The target, an acyl carrier protein from Actinomycetota, poses a problem of mixed chemistry. Its largely helical site combines nonpolar side chains with small hydroxyl groups, a histidine, several acids and an arginine. A binder has to cover the oily surface while leaving the polar groups either a partner or access to water.

Target sequence: MRKKGELVSDHTYEDRLAIREALQQFGRLNRPVAQLSDDSDLFAVGFTSHATVNVMLAIEDALDIEFPDELLNRSTFASIDSLAGAVQLSRGQL

Starting minibinder, 84 residues: SDEDLLFQAVILAFAAYYRAKRRGDEEAARILRDLFELFYSREENGNLLTKEEIIETLEDAIRRNAGQDVSELRRILEEIKAAQ

Folding the sequences together gives this model.
């Protein structure tokens, strides 16, 4: 048990919140984003390539990042986990 | 897979289109929008393209637009060639 109120990385929490908000607003998923875990397969719940580009732009705007071209592939958009990893890579934090 | 690669081509084309629009390059944006719509139409209709067909499509677009700035098309082509 930690004595201080140490959080998991503030960027990680902030990133996941922004990702969830973008998915809720633009993802056009067939269920509420609140019902998804971070490892849920987004394509299994209706995430299309068209919705993906809108979600991508919303994340970039919210977090002031630009995804590098090498991350613009299907596996990046498959889950909240993979999106969060791509956000961190786009900041150069790995 | 052909599905994954076509998805990648769709996303790359749209990202390049958005960047061209943001910088005010209307001719590059037009070229890239047409490319996005072509790939997206194939994906939506389930008429997948092979890696070789995606490459040919990009090479054709580069040839048709040889008098223009085709740097975004070349970047997309290199990403597709490097893809698994």
């Amino acid at each position: 048990m930690r004595k201080k109120g140490e959080l998991v990385s503030d960027h990680t929490y902030e990133d996941r919140l922004a990702i969830r908000e973008a998915l809720q607003q633009f993802g056009r998923l067939n269920r509420p984003v609140a019902q998804l875990s971070d490892d849920s397969d987004l394509f299994a719940v209706g995430f299309t390539s068209h919705a993906t580009v809108n979600v991508m732009l919303a994340i970039e705007d919210a977090l002031d990042i630009e995804f590098p071209d090498e991350l613009l592939n299907r596996s990046t958009f498959a889950s909240i986990d993979s999106l969060a990893g791509a956000v961190q890579l786009s900041r150069g934090q790995l | 897979s052909d599905e994954d690669l076509l998805f990648q081509a769709v996303i790359l084309a749209f990202a390049a289109y958005y960047r061209a629009k943001r910088r005010g390059d209307e001719e590059a944006a037009r070229i890239l929008r047409d490319l996005f719509e072509l790939f997206y139409s194939r994906e939506e209709n389930g008429n997948l393209l092979t890696k070789e067909e995606i490459i040919e499509t990009l090479e054709d677009a580069i040839r048709r637009n040889a008098g223009q700035d085709v740097s975004e098309l070349r970047r997309i082509l290199e990403e597709i060639k490097a893809a698994q």

All structures and outcomes here are computed rather than measured, so each verdict on binding is a prediction drawn from a modelled interface.

At the start, binder helix 1 supplies most of the contacts, while helix 2 reaches target S49 and H50, and helix 4 meets target D69 and E70. Each candidate is built from the running best and compared with it. Edits always name binder residues.

## Candidate 1: V10I

In binder helix 1, V10 only grazes target S49. Against the target, V10I makes for a better predicted binder. I10 now rests against S49, suggesting that the extra methylene fills a small gap while preserving valine's branched shape. This candidate becomes the running best.

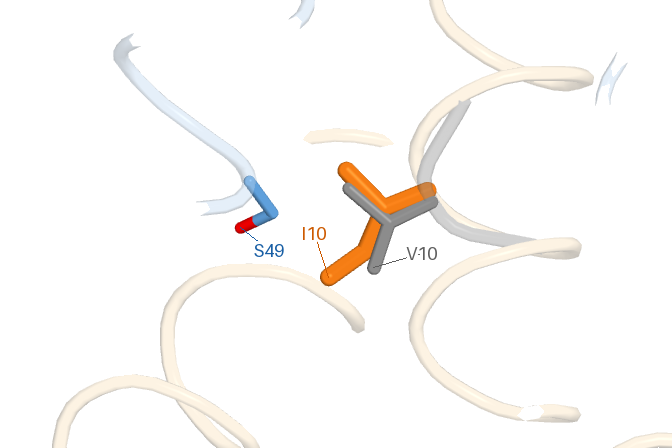
V10I beside target S49, with the old side chain in gray, the new one in orange and the target in blue. Here and below, any dashes link polar atoms that lie close in one sampled model; only those that persist from model to model count as bonds in the text.

## Candidate 2: L12E

Binder L12, in helix 1, lies against target D69 and L72. The model's verdict on L12E is severely impaired binding. E12 keeps the L72 contact but loses D69, which binder R75 now leans on. Placing a carboxylate between an acid and a leucine probably brings both repulsion and a cost for shedding water. L12 stays.

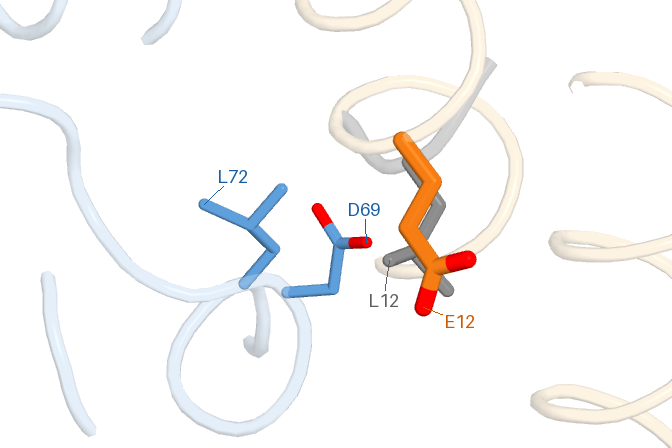
L12E with target D69 and L72.

## Candidate 3: F7G/L12I

On binder helix 1, F7 nestles among target F43, S49, T52, N73, R74 and F77, while L12 meets D69 and L72. Carrying F7G/L12I, the binder is predicted to bind far worse than the running best. It cannot be placed reliably on the target, so its new contacts are unknown. Glycine removes the ring and tends to loosen helices, a plausible cause, though L12I may contribute. Neither edit is kept.

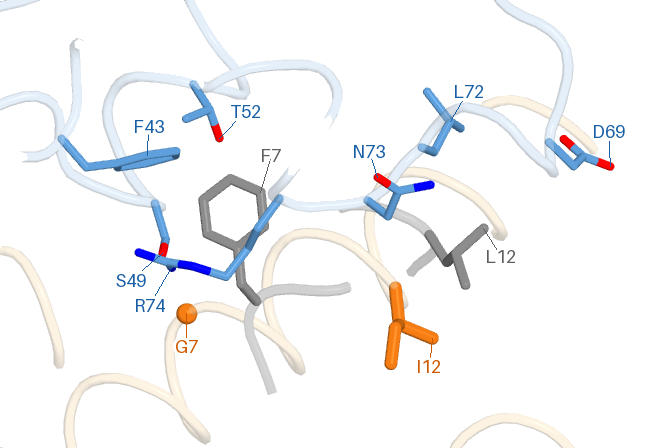
F7G/L12I with target F43, S49, T52, D69, L72, N73 and R74.

## Candidate 4: D4E/R19K

Toward opposite ends of binder helix 1, D4 forms a salt bridge with target R74, and R19 forms one with target D69. Following D4E/R19K, the modelled complex shows essentially unchanged binding. E4 still touches R74 but loses the bridge, while K19 pairs with both target E66 and D69. The loss and gain may cancel, or both may matter little. The running best stands.

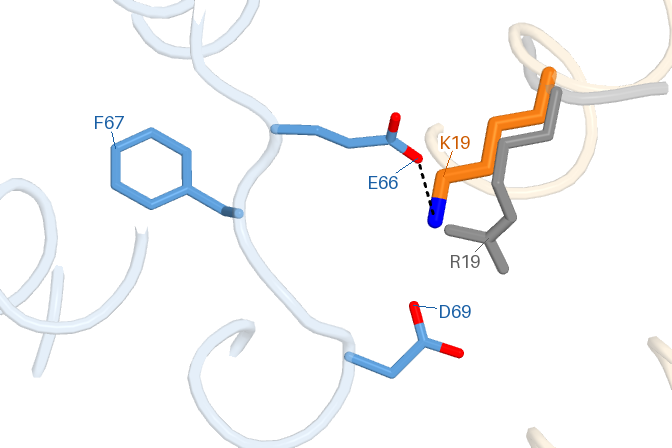
R19K with target E66, F67 and D69.

## Candidate 5: D4E/F7Y

Binder D4 pairs with target R74, and binder F7 occupies the neighbouring patch around target F43, T52 and F77. D4E/F7Y makes for a binder of about the same predicted strength. Y7 keeps the ring's contacts and adds a hydrogen bond to T52, while E4 again lacks the salt bridge. The patch appears to accept either aromatic ring, and the new bond may only repay the hydroxyl's lost contact with water. Both edits are set aside.

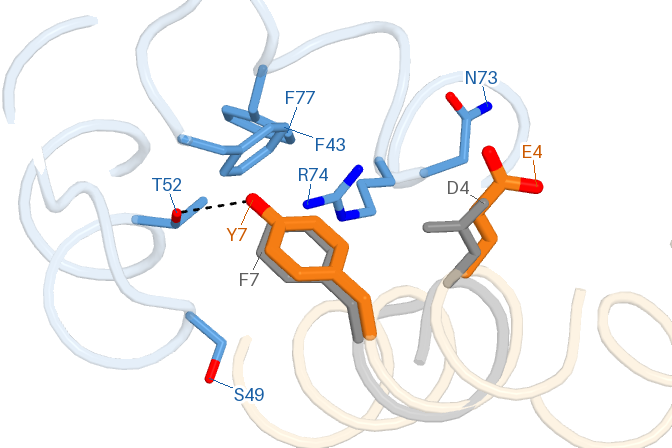
D4E/F7Y with target F43, S49, T52, N73, R74 and F77.

## Candidate 6: L12R/Y18M

Along binder helix 1, L12 contacts target D69 and L72, and Y18 covers target L57. For L12R/Y18M, the model returns greatly impaired binding. M18 still covers L57, but R12 only brushes its neighbours, despite carrying the charge opposite to D69. Together with L12E, this suggests that position 12 needs nonpolar packing more than charge, although a cost from Y18M cannot be excluded. The pair is dropped.

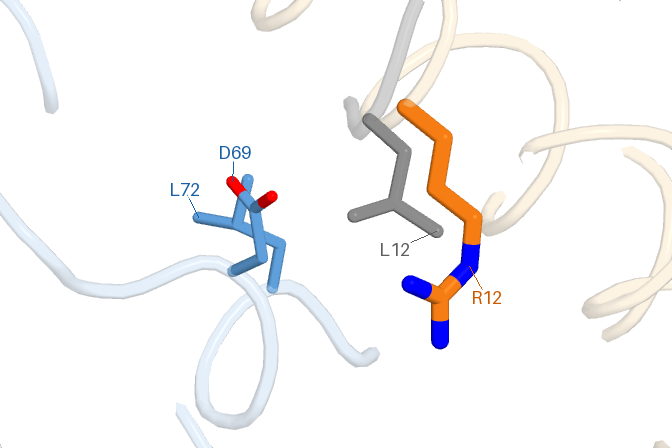
L12R with target D69 and L72.

## Candidate 7: E43A

From helix 2, binder E43 hydrogen-bonds to target S49. With E43A, the binder is expected to bind much more weakly than the running best. A43 makes no lasting target contact, and binder I10 loses its packing against S49, though binder I11 gains target F77. Alanine cannot partner the serine hydroxyl, and that bond may also help seat the neighbouring helix. E43 is retained.

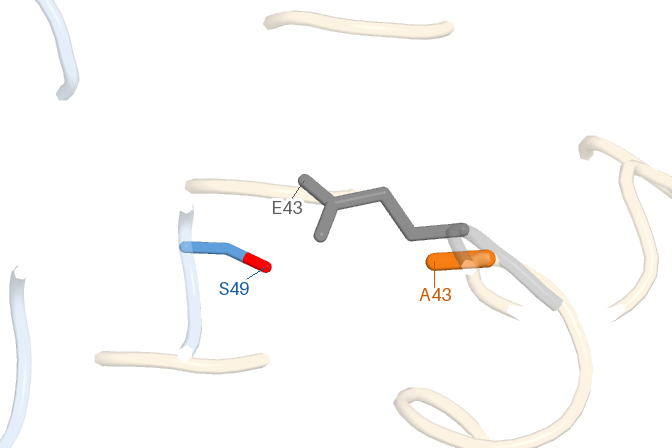
E43A with target S49.

## Candidate 8: F36I

Binder F36, in helix 2, makes only glancing contact with target V53. After F36I, the complex shows about the same computed binding. I36 has no stable target contact, and packing is lost between binder I10 and target S49 and between binder F14 and target L57. The contacts do not explain why these losses cost so little. F36 remains.

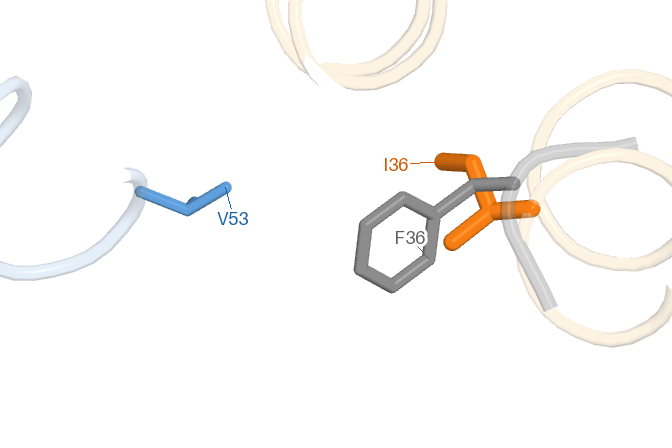
F36I with target V53.

## Candidate 9: Q8R/A15V

In binder helix 1, Q8 rests on target N73, and A15 just reaches target L72. Q8R/A15V makes for a worse binder in the prediction. R8 hydrogen-bonds to the target backbone at D69 and L72, while V15 skims M56 and L72.

Other contacts shift too. Binder I11 trades target T52 for V53, binder F14 gains target H50, and binder E79 nears the like charge of target D69. Binder L12 loses target L72, and binder D4 loses its salt bridge. The added bulk may nudge helix 1 out of its seat, but neither edit can be singled out. Both are discarded.

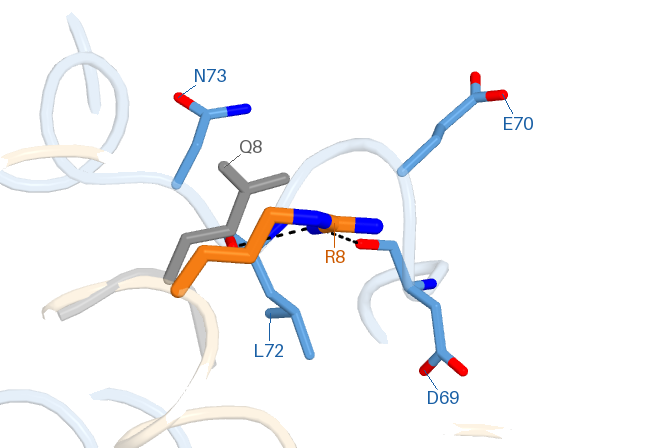
Q8R with target D69, E70, L72 and N73.

## Candidate 10: E3R/Y40L

Binder E3, in helix 1, forms a salt bridge with target R74, while Y40, in helix 2, lies against target H50. The model's output for E3R/Y40L is improved binding. L40 keeps the H50 contact, and binder F36 now settles onto target V53. R3, however, puts a positive charge near R74, which looks unfavorable. The smaller leucine may let helix 2 fit more closely, but the edits are not tested separately. Both join V10I in the running best.

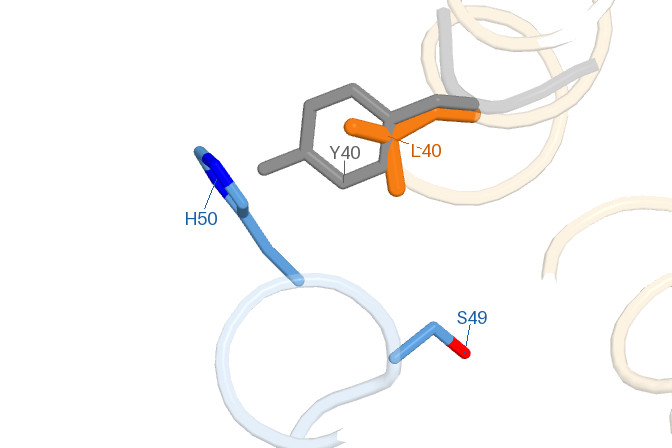
Y40L with target S49 and H50.

## Candidate 11: I11M

Binder I11, midway along helix 1, sits against target T52 and L72. Carrying I11M, the binder is about level with the running best in predicted binding. M11 keeps T52 and reaches target V53, M56 and F77, but gives up L72, while binder E79 loses its packing on target D69. The wider reach may be offset by these losses and the cost of ordering a flexible side chain. I11 stays.

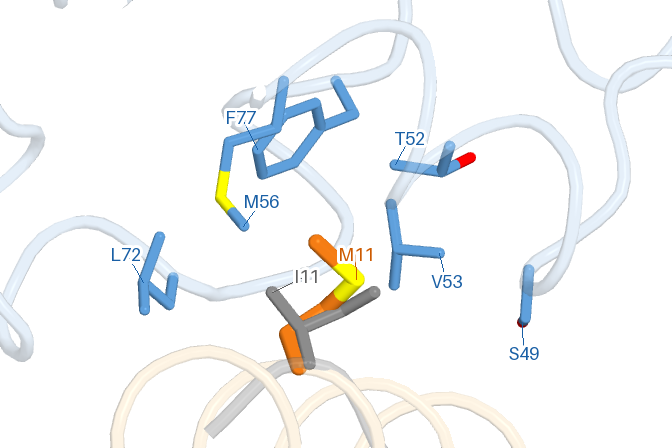
I11M with target S49, T52, V53, M56, L72 and F77.

## Candidate 12: F7E/L40S

Binder F7 fills the patch lined by target F43 and F77, and binder L40 leans on target H50. Following F7E/L40S, the complex shows drastically impaired binding in the model. No trustworthy arrangement emerges from which to read contacts. Both edits replace nonpolar groups with polar ones, and burying a charge among phenylalanines is likely to be costly, though the blame cannot be divided. Neither is adopted.

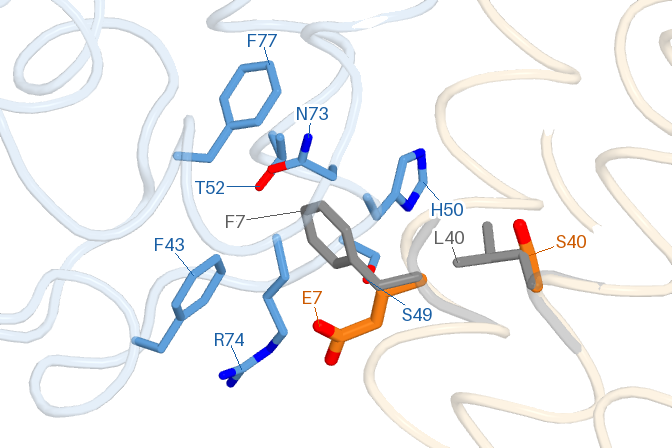
F7E/L40S overlaid on the running best's pose, with target F43, S49, H50, T52, N73, R74 and F77.

## Candidate 13: S41G

Binder S41, in helix 2, has no persistent contact with the target. S41G makes for a binder with much the same predicted affinity. G41 makes no such contact either, and the helix apparently tolerates glycine's flexibility here. The edit is not carried forward.

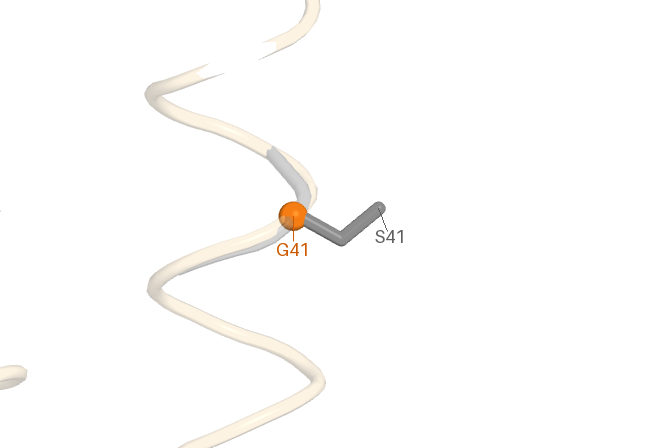
S41G, with no target residue near enough to draw.

## Candidate 14: I11M/V70L

Binder I11 touches target T52 and L72, whereas binder V70 lies in a loop without a steady target partner. The computed result for I11M/V70L is essentially unaltered binding. M11 again exchanges L72 for target V53, M56 and F77, and binder E79 again slips off target D69. L70 stays out of the interface, and comparison with I11M alone suggests that it adds little. The running best holds.

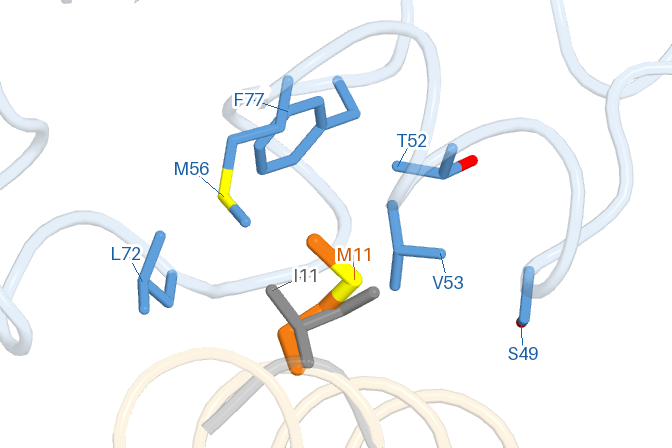
I11M among target S49, T52, V53, M56, L72 and F77.

## Candidate 15: E43T/E44L

On binder helix 2, E43 bonds to target S49, and E44 lightly touches target H50. With E43T/E44L, the binder falls far below the running best in predicted binding. T43 scarcely reaches S49, and L44 has no stable contact. Binder F14 loses target M56, and binder F36 loses target V53, although binder R19 gains a salt bridge to target E60 and a hydrogen bond to the backbone of target F67.

Threonine is probably too short to replace glutamate's bond, which agrees with E43A, but E44L may share the cost. Both glutamates stay.

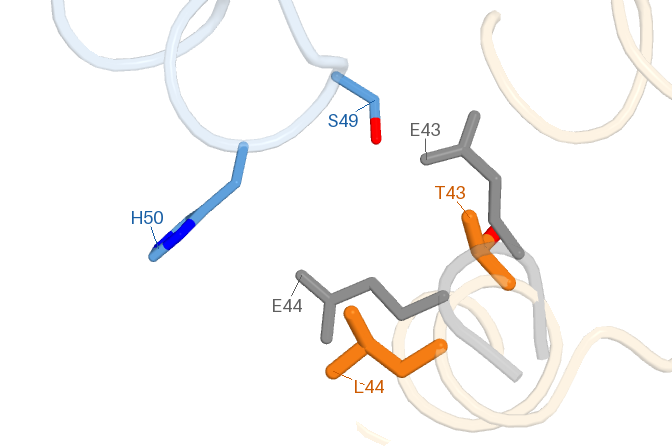
E43T/E44L with target S49 and H50.

## Candidate 16: R3K/L40K

Binder R3 sits near the like charge of target R74, and binder L40 rests on target H50. Following R3K/L40K, the modelled complex shows impaired binding. K3 preserves the charge mismatch, while K40 only grazes H50. Binder F7 loses target N73 and F77, and binder F36 loses target V53. Poorer packing from a charged residue at position 40 is a reasonable explanation, though it is not isolated. The edits are dropped.

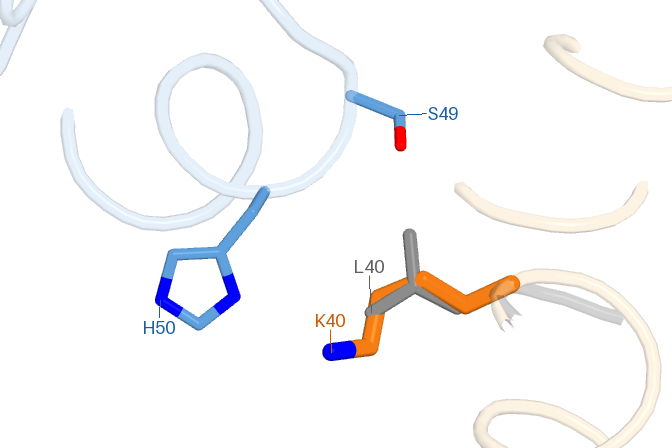
L40K with target S49 and H50.

## Candidate 17: R3V/I10V

In binder helix 1, R3 neighbours target R74, and I10 presses against target S49. R3V/I10V makes for a weaker predicted binder. V3 removes the like charge and packs against R74, but V10 once more barely reaches S49. Since V10I helps on its own, reversing it is the likely cost, and the effect of R3V remains uncertain. R3 and I10 are retained.

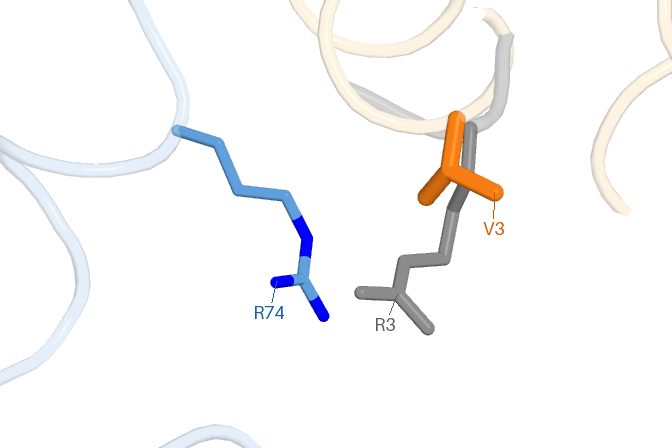
R3V with target R74.

## Candidate 18: R75K

Binder R75, in helix 4, has only marginal contact with target D69. For R75K, the model reports practically unaltered binding. K75 keeps both the positive charge and the faint contact, so arginine's particular shape seems unimportant here. R75 is left in place.

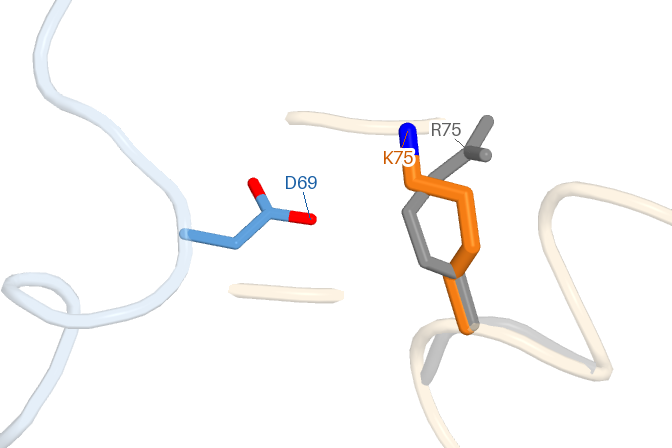
R75K with target D69.

## Candidate 19: D4T/R22H

In binder helix 1, D4 lies against target R74 and forms a salt bridge with it, while R22 brushes target E66. Carrying D4T/R22H, the binder is expected to bind about as well as the running best. T4 only skims R74, and H22 has no lasting contact. As the candidates with D4E also suggest, this salt bridge seems to contribute little, perhaps because water competes for both charges. Neither edit is kept.

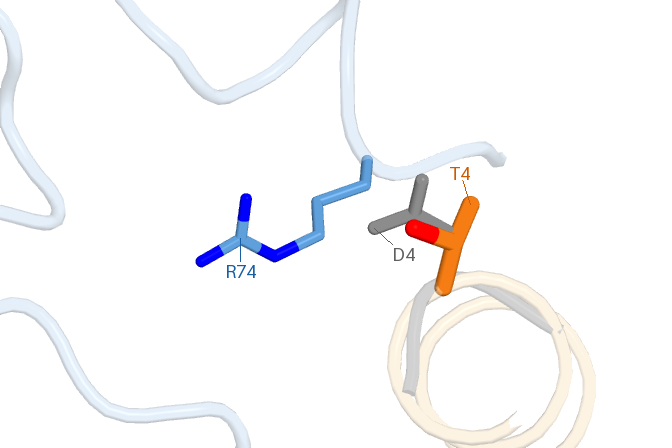
D4T with target R74.

## What the predictions favor

The best design overall is candidate 10, which carries E3R/V10I/Y40L. It is predicted to bind far better than the starting design, and its interface is modelled with confidence.

Final sequence: SDRDLLFQAIILAFAAYYRAKRRGDEEAARILRDLFELFLSREENGNLLTKEEIIETLEDAIRRNAGQDVSELRRILEEIKAAQ

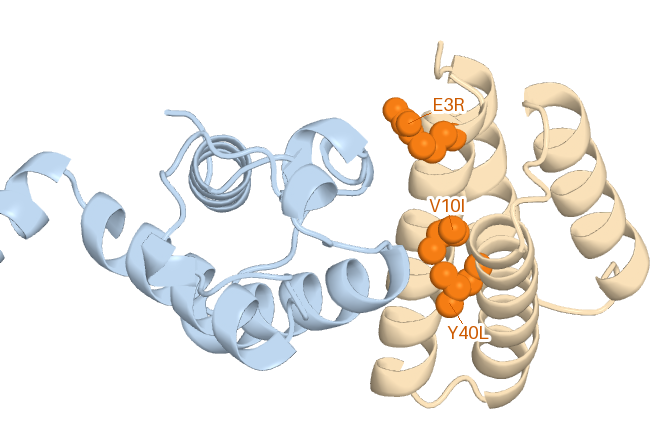
The final complex, with the target in pale blue, the binder in pale orange and the side chains changed by E3R/V10I/Y40L as orange spheres.

The predictions favor a nonpolar face on binder helix 1. It has an aromatic ring at position 7 for the patch around target F43 and F77, isoleucine rather than valine at 10 beside target S49, isoleucine or methionine at 11, and leucine at 12 against target D69 and L72. Binder F14 and Y18 extend this face over target V53, M56 and L57, though neither is tested alone.

On binder helix 2, the favored residues are glutamate at 43, long enough to hydrogen-bond to target S49, and leucine at 40 against target H50. That leucine arrives together with R3, so its own share is unknown. The substitutions tried at binder positions 4, 19, 22 and 75 leave predicted binding about level, suggesting that peripheral charge pairs offer little leverage.

The changes to avoid, several of them seen only in paired edits, are removing the ring at binder position 7, putting either charge at 12, shortening 43, placing serine or lysine at 40, and enlarging 8 and 15 together. On this target, the predictions reward snug nonpolar packing and a well-placed hydrogen bond more than additional charge pairing.